# Design review: an antibody Fv against a Halobacillus PqqD family chaperone

The starting design was an antibody Fv seated on a largely helical, acidic face of its target, a PqqD family peptide modification chaperone from Halobacillus. All structures and binding effects here were computed rather than measured, and may be mistaken.

Target sequence: MRPLLKRKKQYEVVEMDKEWMVLDLEAYTITTLNEVGSFCWSILHEDKSLEDMVEMVAEEYRMEPRDVEHDVTLFINKMKHVGLIEHVS

Starting design: VH: EVKLVESGGGLVKPGGSLKLSCAASGFLLQYYRMSWIRQTPEKRLEWVATISSMTQATYYPDSVKGRFTISKDNARNTLYLQMSSLRSGDTALYYCTRPAITDAGSNVWGQGTTVTVSS VL: DVLMTQTPLSLPVSLGDQASISCRSSQSLVTSDGTNRVEWYLQKPGQSPKLLIYKASNRASGVPDRFSGSGSGTDFTLKISRVEAEDLGVYYCFQRLYGLYTFGSGTKLEIK

A model of the two together, with the target as the first chain:
């Protein structure tokens, strides 16, 4: 059983040229995502493990899983740090 | 319930064009990688097109590249396959599919729509 | 393109027999994470294909444990330990390496 990640709540998203901004209207914060980060955010419309996200990013960009794992991990760590995602208990 | 329903198949002459539709329900098409797969009269399965979930990138085998265009309309939750320069070898039952990447339970196929290319 | 060579093309069996279907790829289907990008499908008469096995050996949800997949690299096998009437139909192997997809030619499982 692999630990899952989820969005903490519903957030508003503004898309500009394949880059998204995630708005937390309760905390008054804006988090800007690059293209790969925006893709990672989009696949979290359902709960996903790190391994699931790596596979989805690798297939989307036609790369080896090891070549994208670092960037996916950085996305997850950033989003956990700013409080937008959490582990599913 | 997750469901895919294809339509738009029919009889068309060689060199003709046809546009297939696939209506999705029970999920939002925008979040999923989607494919068209066809089954020939000899019962072979052939992949013909894929569109990525977000980037709108499209992929085709050489056999249809330049002749077929996959697209989607997220507002209508509908996937399309525009076919042109049709040949007798394109005669098949065309399935709309949502391939599973990580959760095999999310693999979905429609019932297909038949395309017949005949003079 | 990756060629998927499937054998046998026809497999007559008696109910209760073990069945074994082979699929060989023209190149390795393993990625850097150690997974094999191979799936098995069953198409019963009058139905669309259904996923049985993903990543070479994982059973899809609701698939009985009499189905098993094995293999790595270029050689893959689907086994049915005790064939039941509901298992009859055409089995396809499928590769999904790097977003370019190929099916094997199919194996028809039928009563002898």
């Amino acid at each position: 059983m692999r630990p899952l990640l989820k969005r903490k709540k519903q957030y508003e998203v503004v898309e500009m040229d394949k880059e998204w901004m995630v708005l937390d209207l309760e905390a008054y914060t804006i988090t800007t995502l690059n293209e790969v980060g925006s893709f990672c955010w989009s696949i979290l419309h359902e709960d996903k493990s790190l391994e699931d996200m790596v596979e989805m990013v690798a297939e989307e960009y036609r790369m080896e899983p090891r070549d994208v794992e670092h960037d996916v991990t950085l996305f997850i760590n950033k989003m956990k740090h700013v409080g937008l995602i959490e582990h599913v208990s | 319930e997750v469901k895919l329903v294809e339509s738009g198949g029919g009889l068309v002459k060689p060199g003709g064009s046809l546009k297939l539709s696939c209506a999705a329900s029970g999920f939002l098409l925008q979040y999923y990688r989607m494919s068209w797969i066809r089954q020939t009269p000899e019962k072979r399965l052939e992949w013909v097109a894929t569109i990525s979930s977000m980037t709108q990138a499209t992929y085709y085998p050489d056999s249809v590249k330049g002749r077929f265009t996959i697209s989607k309309d997220n507002a209508r939750n509908t996937l399309y396959l525009q076919m042109s320069s049709l040949r007798s070898g394109d005669t098949a039952l065309y399935y709309c599919t949502r391939p599973a990447i990580t959760d095999a339970g999310s693999n979905v196929w429609g019932q297909g729509t038949t395309v017949t290319v005949s003079s | 393109d990756v060629l998927m060579t499937q054998t046998p093309l026809s497999l007559p069996v008696s109910l209760g027999d073990q069945a074994s279907i082979s699929c060989r790829s023209s190149q390795s289907l393993v990625t850097s994470d150690g997974t094999n990008r191979v799936e098995w499908y069953l198409q019963k008469p009058g139905q669309s294909p259904k996923l049985l096995i993903y990543k070479a050996s994982n059973r899809a949800s609701g698939v009985p444990d009499r189905f098993s997949g094995s293999g790595s690299g270029t050689d893959f096998t689907l086994k049915i330990s005790r064939v039941e009437a509901e298992d009859l139909g055409v089995y396809y192997c499928f590769q999904r390496l790097y977003g370019l997809y190929t099916f094997g030619s199919g194996t028809k499982l039928e009563i002898k």

Residues are numbered sequentially along each chain. At the centre, heavy-chain Arg33 and light-chain Arg37 and Arg96 formed salt bridges with target Glu59, while heavy-chain Ser52 and Thr55 hydrogen-bonded to target Glu60. On one flank, heavy-chain Met54 lay against target Trp20. On the other, the first light-chain loop met target Glu64, Pro65 and Arg66.

## 1. Heavy-chain p.Tyr31Phe

In the prediction, p.Tyr31Phe made for a far worse binder than the starting design. Tyr31 had rested against target His45, and the mutant could not be placed reliably. Phenylalanine keeps the ring and drops the hydroxyl, so that group may have mattered, though the contacts did not show why.

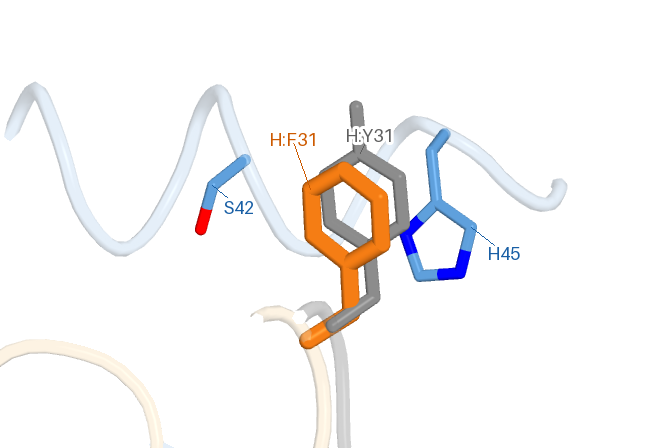
Heavy-chain p.Tyr31Phe, with the old side chain gray, the new one orange, and target Ser42 and His45 blue. The close-ups each come from a single predicted structure, whose polar contacts are dashed; the text goes by what most predictions agree on, which may be fewer bonds.

## 2. Heavy-chain p.Leu28Asp and p.Ala104Pro, light-chain p.Leu97Gly

This mutant was predicted to perform on par with the best design so far and was not kept. None of these positions touched the target consistently, before or after. Elsewhere, light-chain Arg37 lost its salt bridge to target Glu59 and light-chain Leu100 left target Arg62, losses perhaps offset by light-chain Lys55 no longer sitting near the like-charged target Arg2.

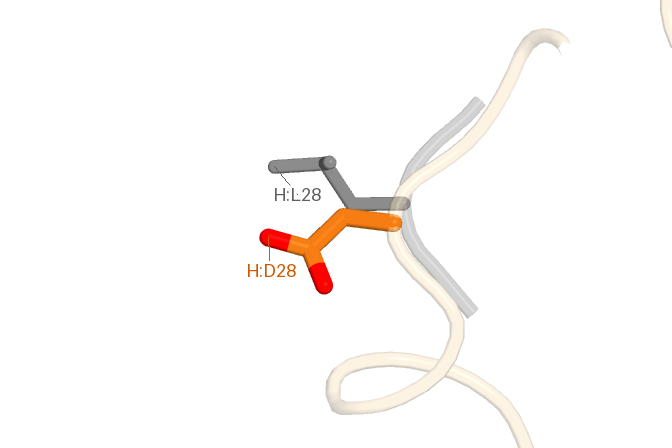
Heavy-chain p.Leu28Asp, with no target residue near enough to draw.

## 3. Heavy-chain p.Ser52Tyr

Relative to the best design so far, p.Ser52Tyr made the Fv a far poorer predicted binder. Ser52 had hydrogen-bonded to target Glu60, whereas tyrosine gave no dependable binding geometry. A large ring probably did not fit so close to the target.

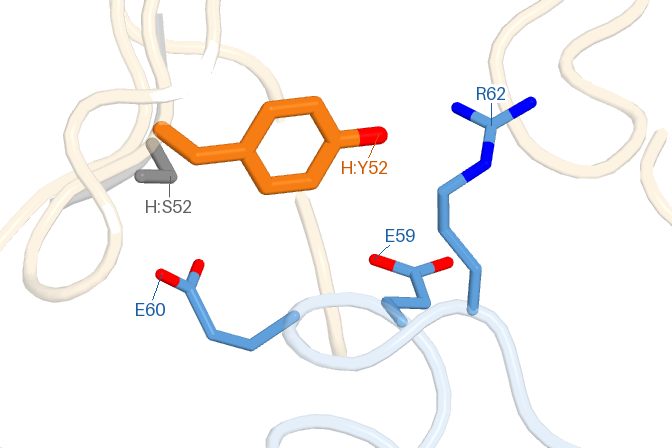
Heavy-chain p.Ser52Tyr beside target Glu59, Glu60 and Arg62.

## 4. Heavy-chain p.Ser52Tyr and p.Thr102Arg, light-chain p.Arg96Gly

With these mutations, computed affinity fell sharply, and the binding mode became uncertain. Thr102 had lain against target Asp52 and Glu55, plausible partners for an arginine. However, p.Ser52Tyr had already proved costly alone, and glycine removed the charge that paired Arg96 with target Glu59, so the new arginine could not be judged.

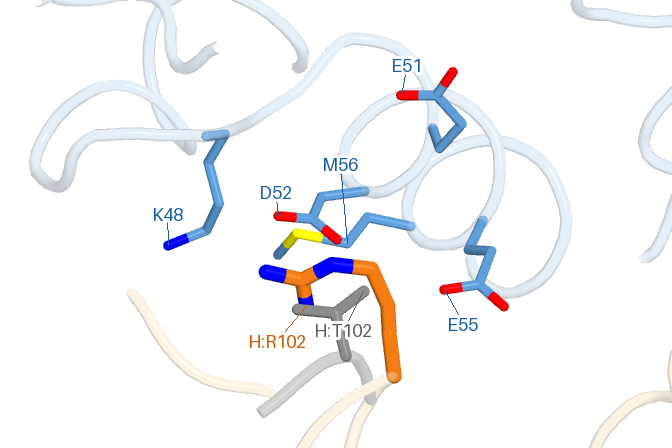
Heavy-chain p.Thr102Arg, overlaid on the earlier pose, near target Asp52, Glu55 and Met56.

## 5. Heavy-chain p.Tyr31Phe and p.Tyr59Asn, light-chain p.Leu100Pro

This mutant was predicted to bind far less tightly than the best design so far, with no trustworthy placement. Tyr59 and Leu100 had both leaned on target Arg62, which shorter side chains might cover poorly. Still, p.Tyr31Phe alone could have accounted for the drop.

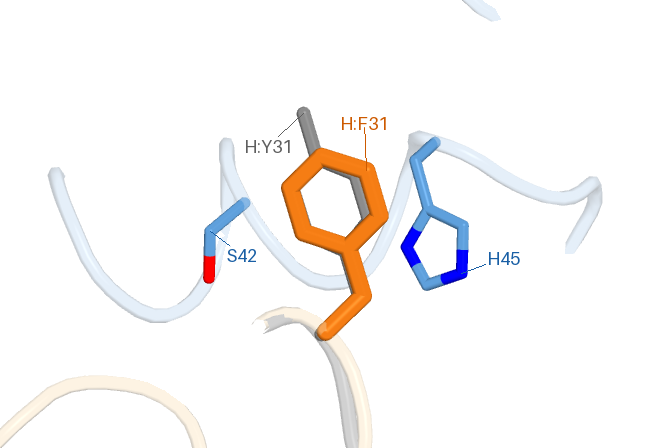
Heavy-chain p.Tyr31Phe, overlaid on the earlier pose, near target Ser42 and His45.

## 6. Heavy-chain p.Ser53Asn

Compared with the best design so far, p.Ser53Asn was about equivalent in modelled binding. Serine had only grazed target Phe39 and Glu60, while the longer asparagine settled against Phe39 and hydrogen-bonded to target Ser42. The cost of stripping water from the amide may have cancelled that gain. The mutation was not kept.

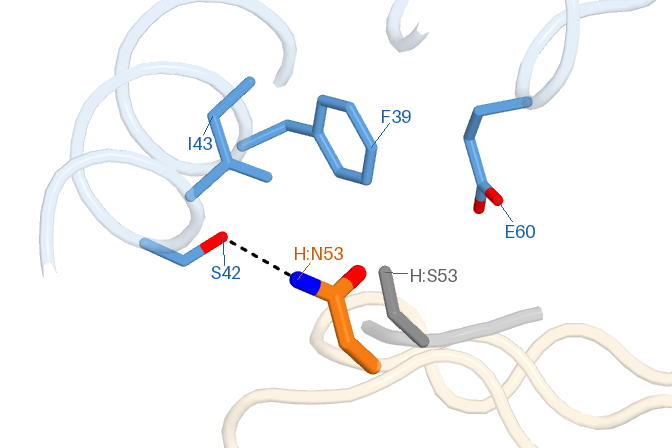
Heavy-chain p.Ser53Asn among target Phe39, Ser42, Ile43 and Glu60.

## 7. Heavy-chain p.Leu28Asp, p.Ala100Gln and p.Ile101Thr

Together these mutations made for an essentially unchanged predicted binder and were set aside. Positions 28 and 100 still made no lasting contact, and threonine preserved isoleucine's contact with target Met56, suggesting that a smaller branched residue sufficed. Heavy-chain Tyr32 lost its hydrogen bond to target His45.

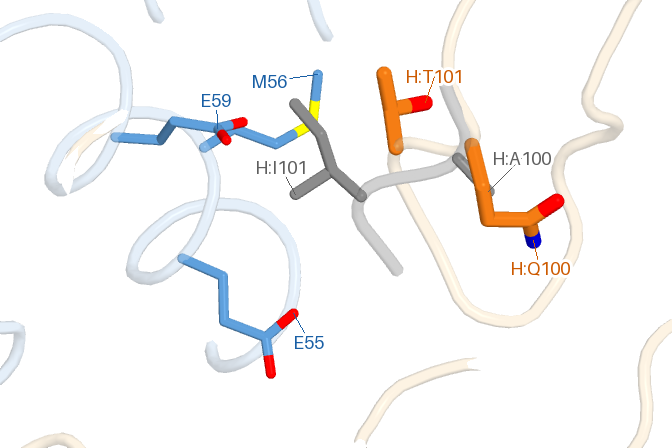
Heavy-chain p.Ile101Thr and p.Ala100Gln near target Glu55, Met56 and Glu59.

## 8. Heavy-chain p.Ser53Gly, light-chain p.Leu100Asp and p.Tyr101Phe

In the calculation, this mutant performed far worse than the best design so far and found no clear seat on the target. It lost the Tyr101 hydroxyl that had bonded to target Glu59, replaced the leucine against target Arg62 with an acid, and possibly loosened the loop at position 53. Added negative charge may have suited this acidic face poorly, but no mutation was isolated.

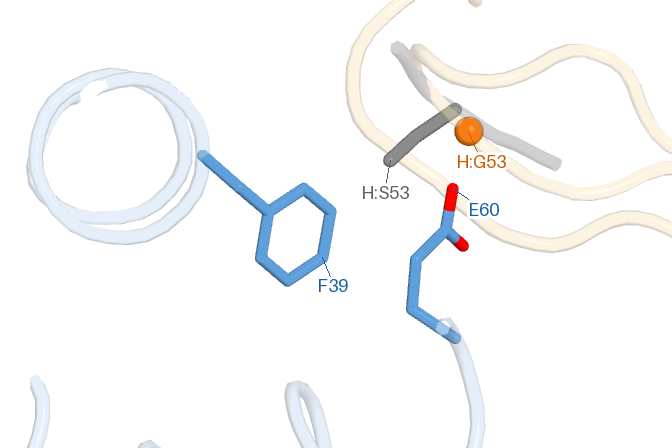
Heavy-chain p.Ser53Gly beside target Phe39 and Glu60.

## 9. Light-chain p.Gly99Leu

Relative to the best design so far, p.Gly99Leu made the Fv a much poorer predicted binder, of uncertain orientation. Glycine had merely brushed target Glu59. Leucine may have crowded that spot or disfavored a backbone shape that glycine allows.

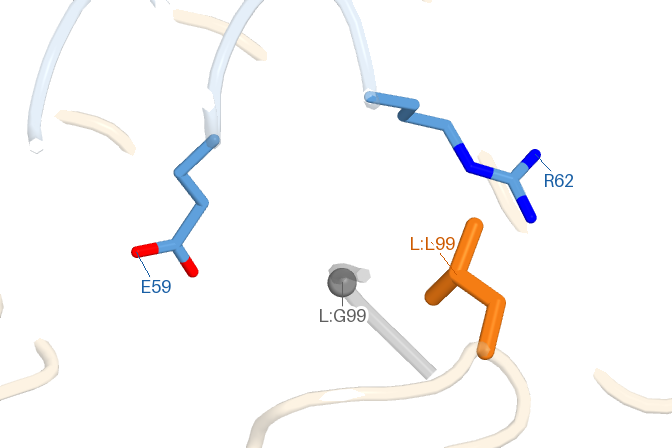
Light-chain p.Gly99Leu, overlaid on the earlier pose, near target Glu59 and Arg62.

## 10. Heavy-chain p.Ile101Val and p.Thr102Ala, light-chain p.Arg37Leu

As a result of these mutations, predicted affinity decreased, and no reliable complex emerged. Leucine could not replace the salt bridges from Arg37 to target Glu55 and Glu59, a plausible cause. The heavy-chain mutations also trimmed side chains facing target Met56, Asp52 and Glu55 and may have contributed.

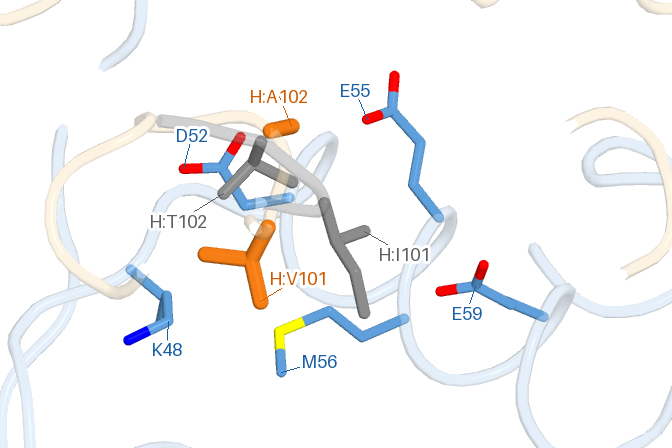
Heavy-chain p.Thr102Ala and p.Ile101Val near target Asp52, Glu55, Met56 and Glu59.

## 11. Heavy-chain p.Tyr31Leu and p.Ser53Thr, light-chain p.Thr31Asn

This mutant was expected to bind far less tightly than the best design so far, and its contacts could not be assigned. It lacked the ring that had met target His45 and altered the light-chain residue against target Pro65. The result fitted a need for heavy-chain Tyr31 without singling it out.

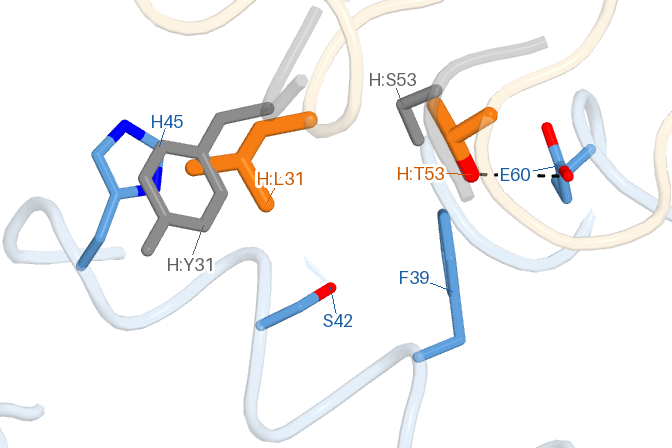
Heavy-chain p.Tyr31Leu and p.Ser53Thr with target Phe39, Ser42, His45 and Glu60.

## 12. Light-chain p.Asp33Glu

Against the best design so far, p.Asp33Glu came out weaker in predicted binding. Both acids touched target Pro65, but aspartate sat near target Glu55 and the longer glutamate near target Glu69, apparently trading one repulsion for another. Light-chain Leu100 also lost contact with target Arg62, which may have tipped the balance.

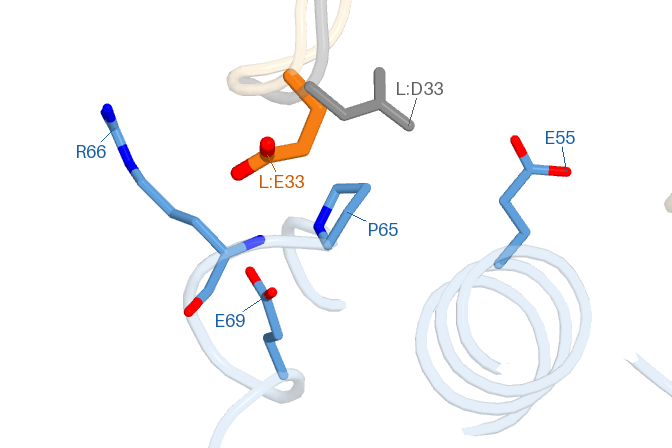
Light-chain p.Asp33Glu with target Glu55, Pro65, Arg66 and Glu69.

## 13. Light-chain p.Thr31Phe, p.Ser32Phe and p.Gly99Asn

These mutations made for a far worse predicted binder with no settled position. Thr31 had touched target Pro65, and Ser32 had hydrogen-bonded to target Glu64 and the Arg66 backbone. Bulky rings without hydroxyls probably suited this loop poorly, although replacing Gly99 might have been enough.

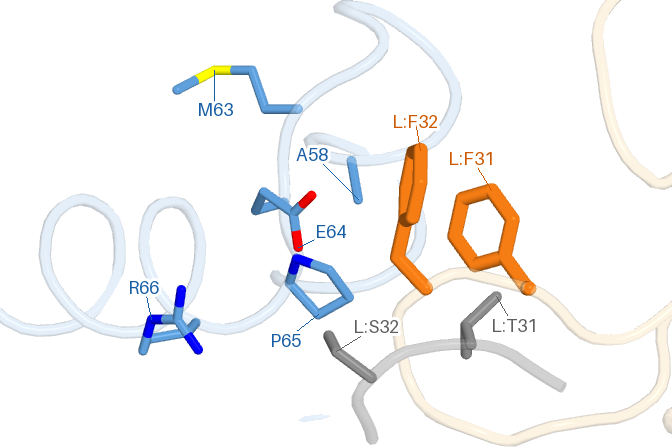
Light-chain p.Ser32Phe and p.Thr31Phe near target Glu64, Pro65 and Arg66.

## 14. Heavy-chain p.Met54Phe

The p.Met54Phe mutant was predicted to perform better than the best design so far and was carried forward. Methionine had touched target Trp20, Ser38 and Ser42. Phenylalanine kept Trp20 and Ser38, left Ser42, and reached Lys18 and Phe39. Its backbone and heavy-chain Ser53 also gained hydrogen bonds to target Glu60. The rigid ring likely filled this partly aromatic patch more fully and seated the loop better.

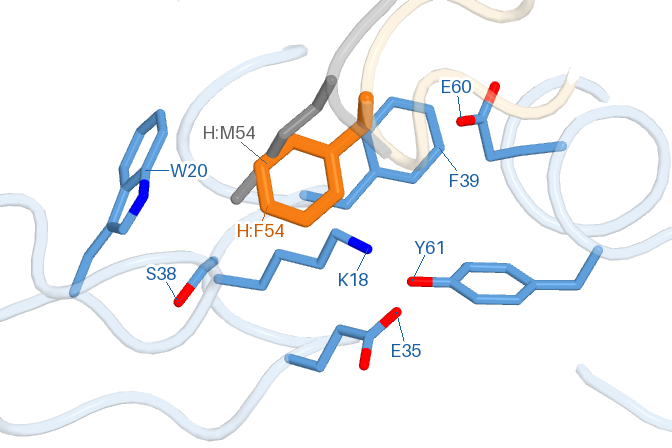
Heavy-chain p.Met54Phe among target Lys18, Trp20, Ser38, Phe39 and Glu60.

## 15. Heavy-chain p.Ser52Ala and p.Ile101Val, light-chain p.Arg37Lys

Added to the Phe54 design, these mutations made it a better predicted binder and were kept. Alanine gave up serine's hydrogen bond to target Glu60, valine held target Met56 but left Glu59, and lysine retained the salt bridge to target Glu55. Heavy-chain Phe54 gained contact with target Glu35, and light-chain Tyr98 with target Arg62, while light-chain Tyr101 lost its bond to Glu59. Smaller side chains may have eased the fit, but none could be credited individually.

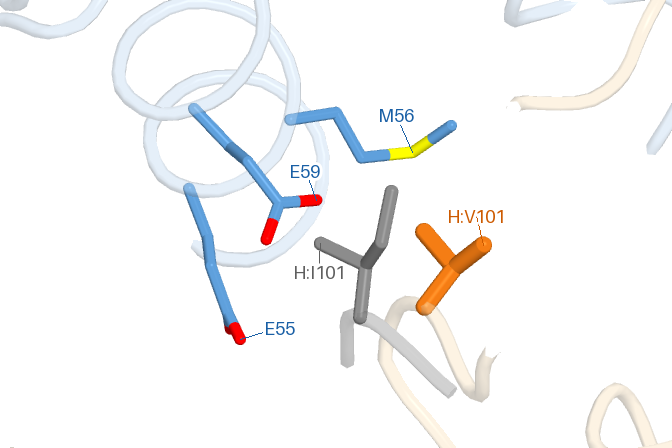
Heavy-chain p.Ile101Val beside target Glu55, Met56 and Glu59.

## The resulting design and what the target favored

The best design overall carried heavy-chain p.Ser52Ala, p.Met54Phe and p.Ile101Val with light-chain p.Arg37Lys. It was predicted to bind far better than the start, with a confidently modelled interface.

Final design: VH: EVKLVESGGGLVKPGGSLKLSCAASGFLLQYYRMSWIRQTPEKRLEWVATIASFTQATYYPDSVKGRFTISKDNARNTLYLQMSSLRSGDTALYYCTRPAVTDAGSNVWGQGTTVTVSS VL: DVLMTQTPLSLPVSLGDQASISCRSSQSLVTSDGTNKVEWYLQKPGQSPKLLIYKASNRASGVPDRFSGSGSGTDFTLKISRVEAEDLGVYYCFQRLYGLYTFGSGTKLEIK

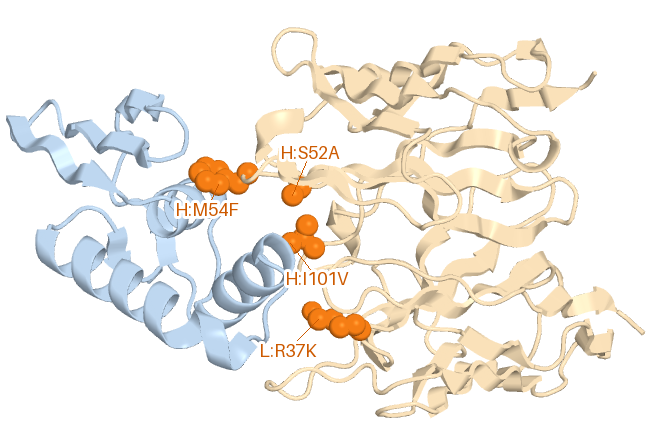
The final complex, with the target pale blue, the binder pale orange and the mutated side chains as orange spheres.

The predictions favored positive charges facing the acidic helix: heavy-chain Arg33 and light-chain Arg96 at target Glu59, and light-chain Lys37 and Lys55 at target Glu55. They also favored an aromatic ring at heavy-chain 54 against target Trp20 and Phe39, flanked by hydrogen-bond donors to Glu60. Heavy-chain Tyr31 on target His45, a branched heavy-chain 101 on target Met56, and light-chain Ser32 and Tyr98 bonded to target Glu64 rounded out the interface.

The predictions disfavored bulk at heavy-chain 52 or light-chain 99, replacement of heavy-chain Tyr31, and a longer acid at light-chain 33. More tentatively, because the evidence came from combined mutations, they argued against removing positive charge at light-chain 37 or 96 and against large rings at light-chain 31 and 32.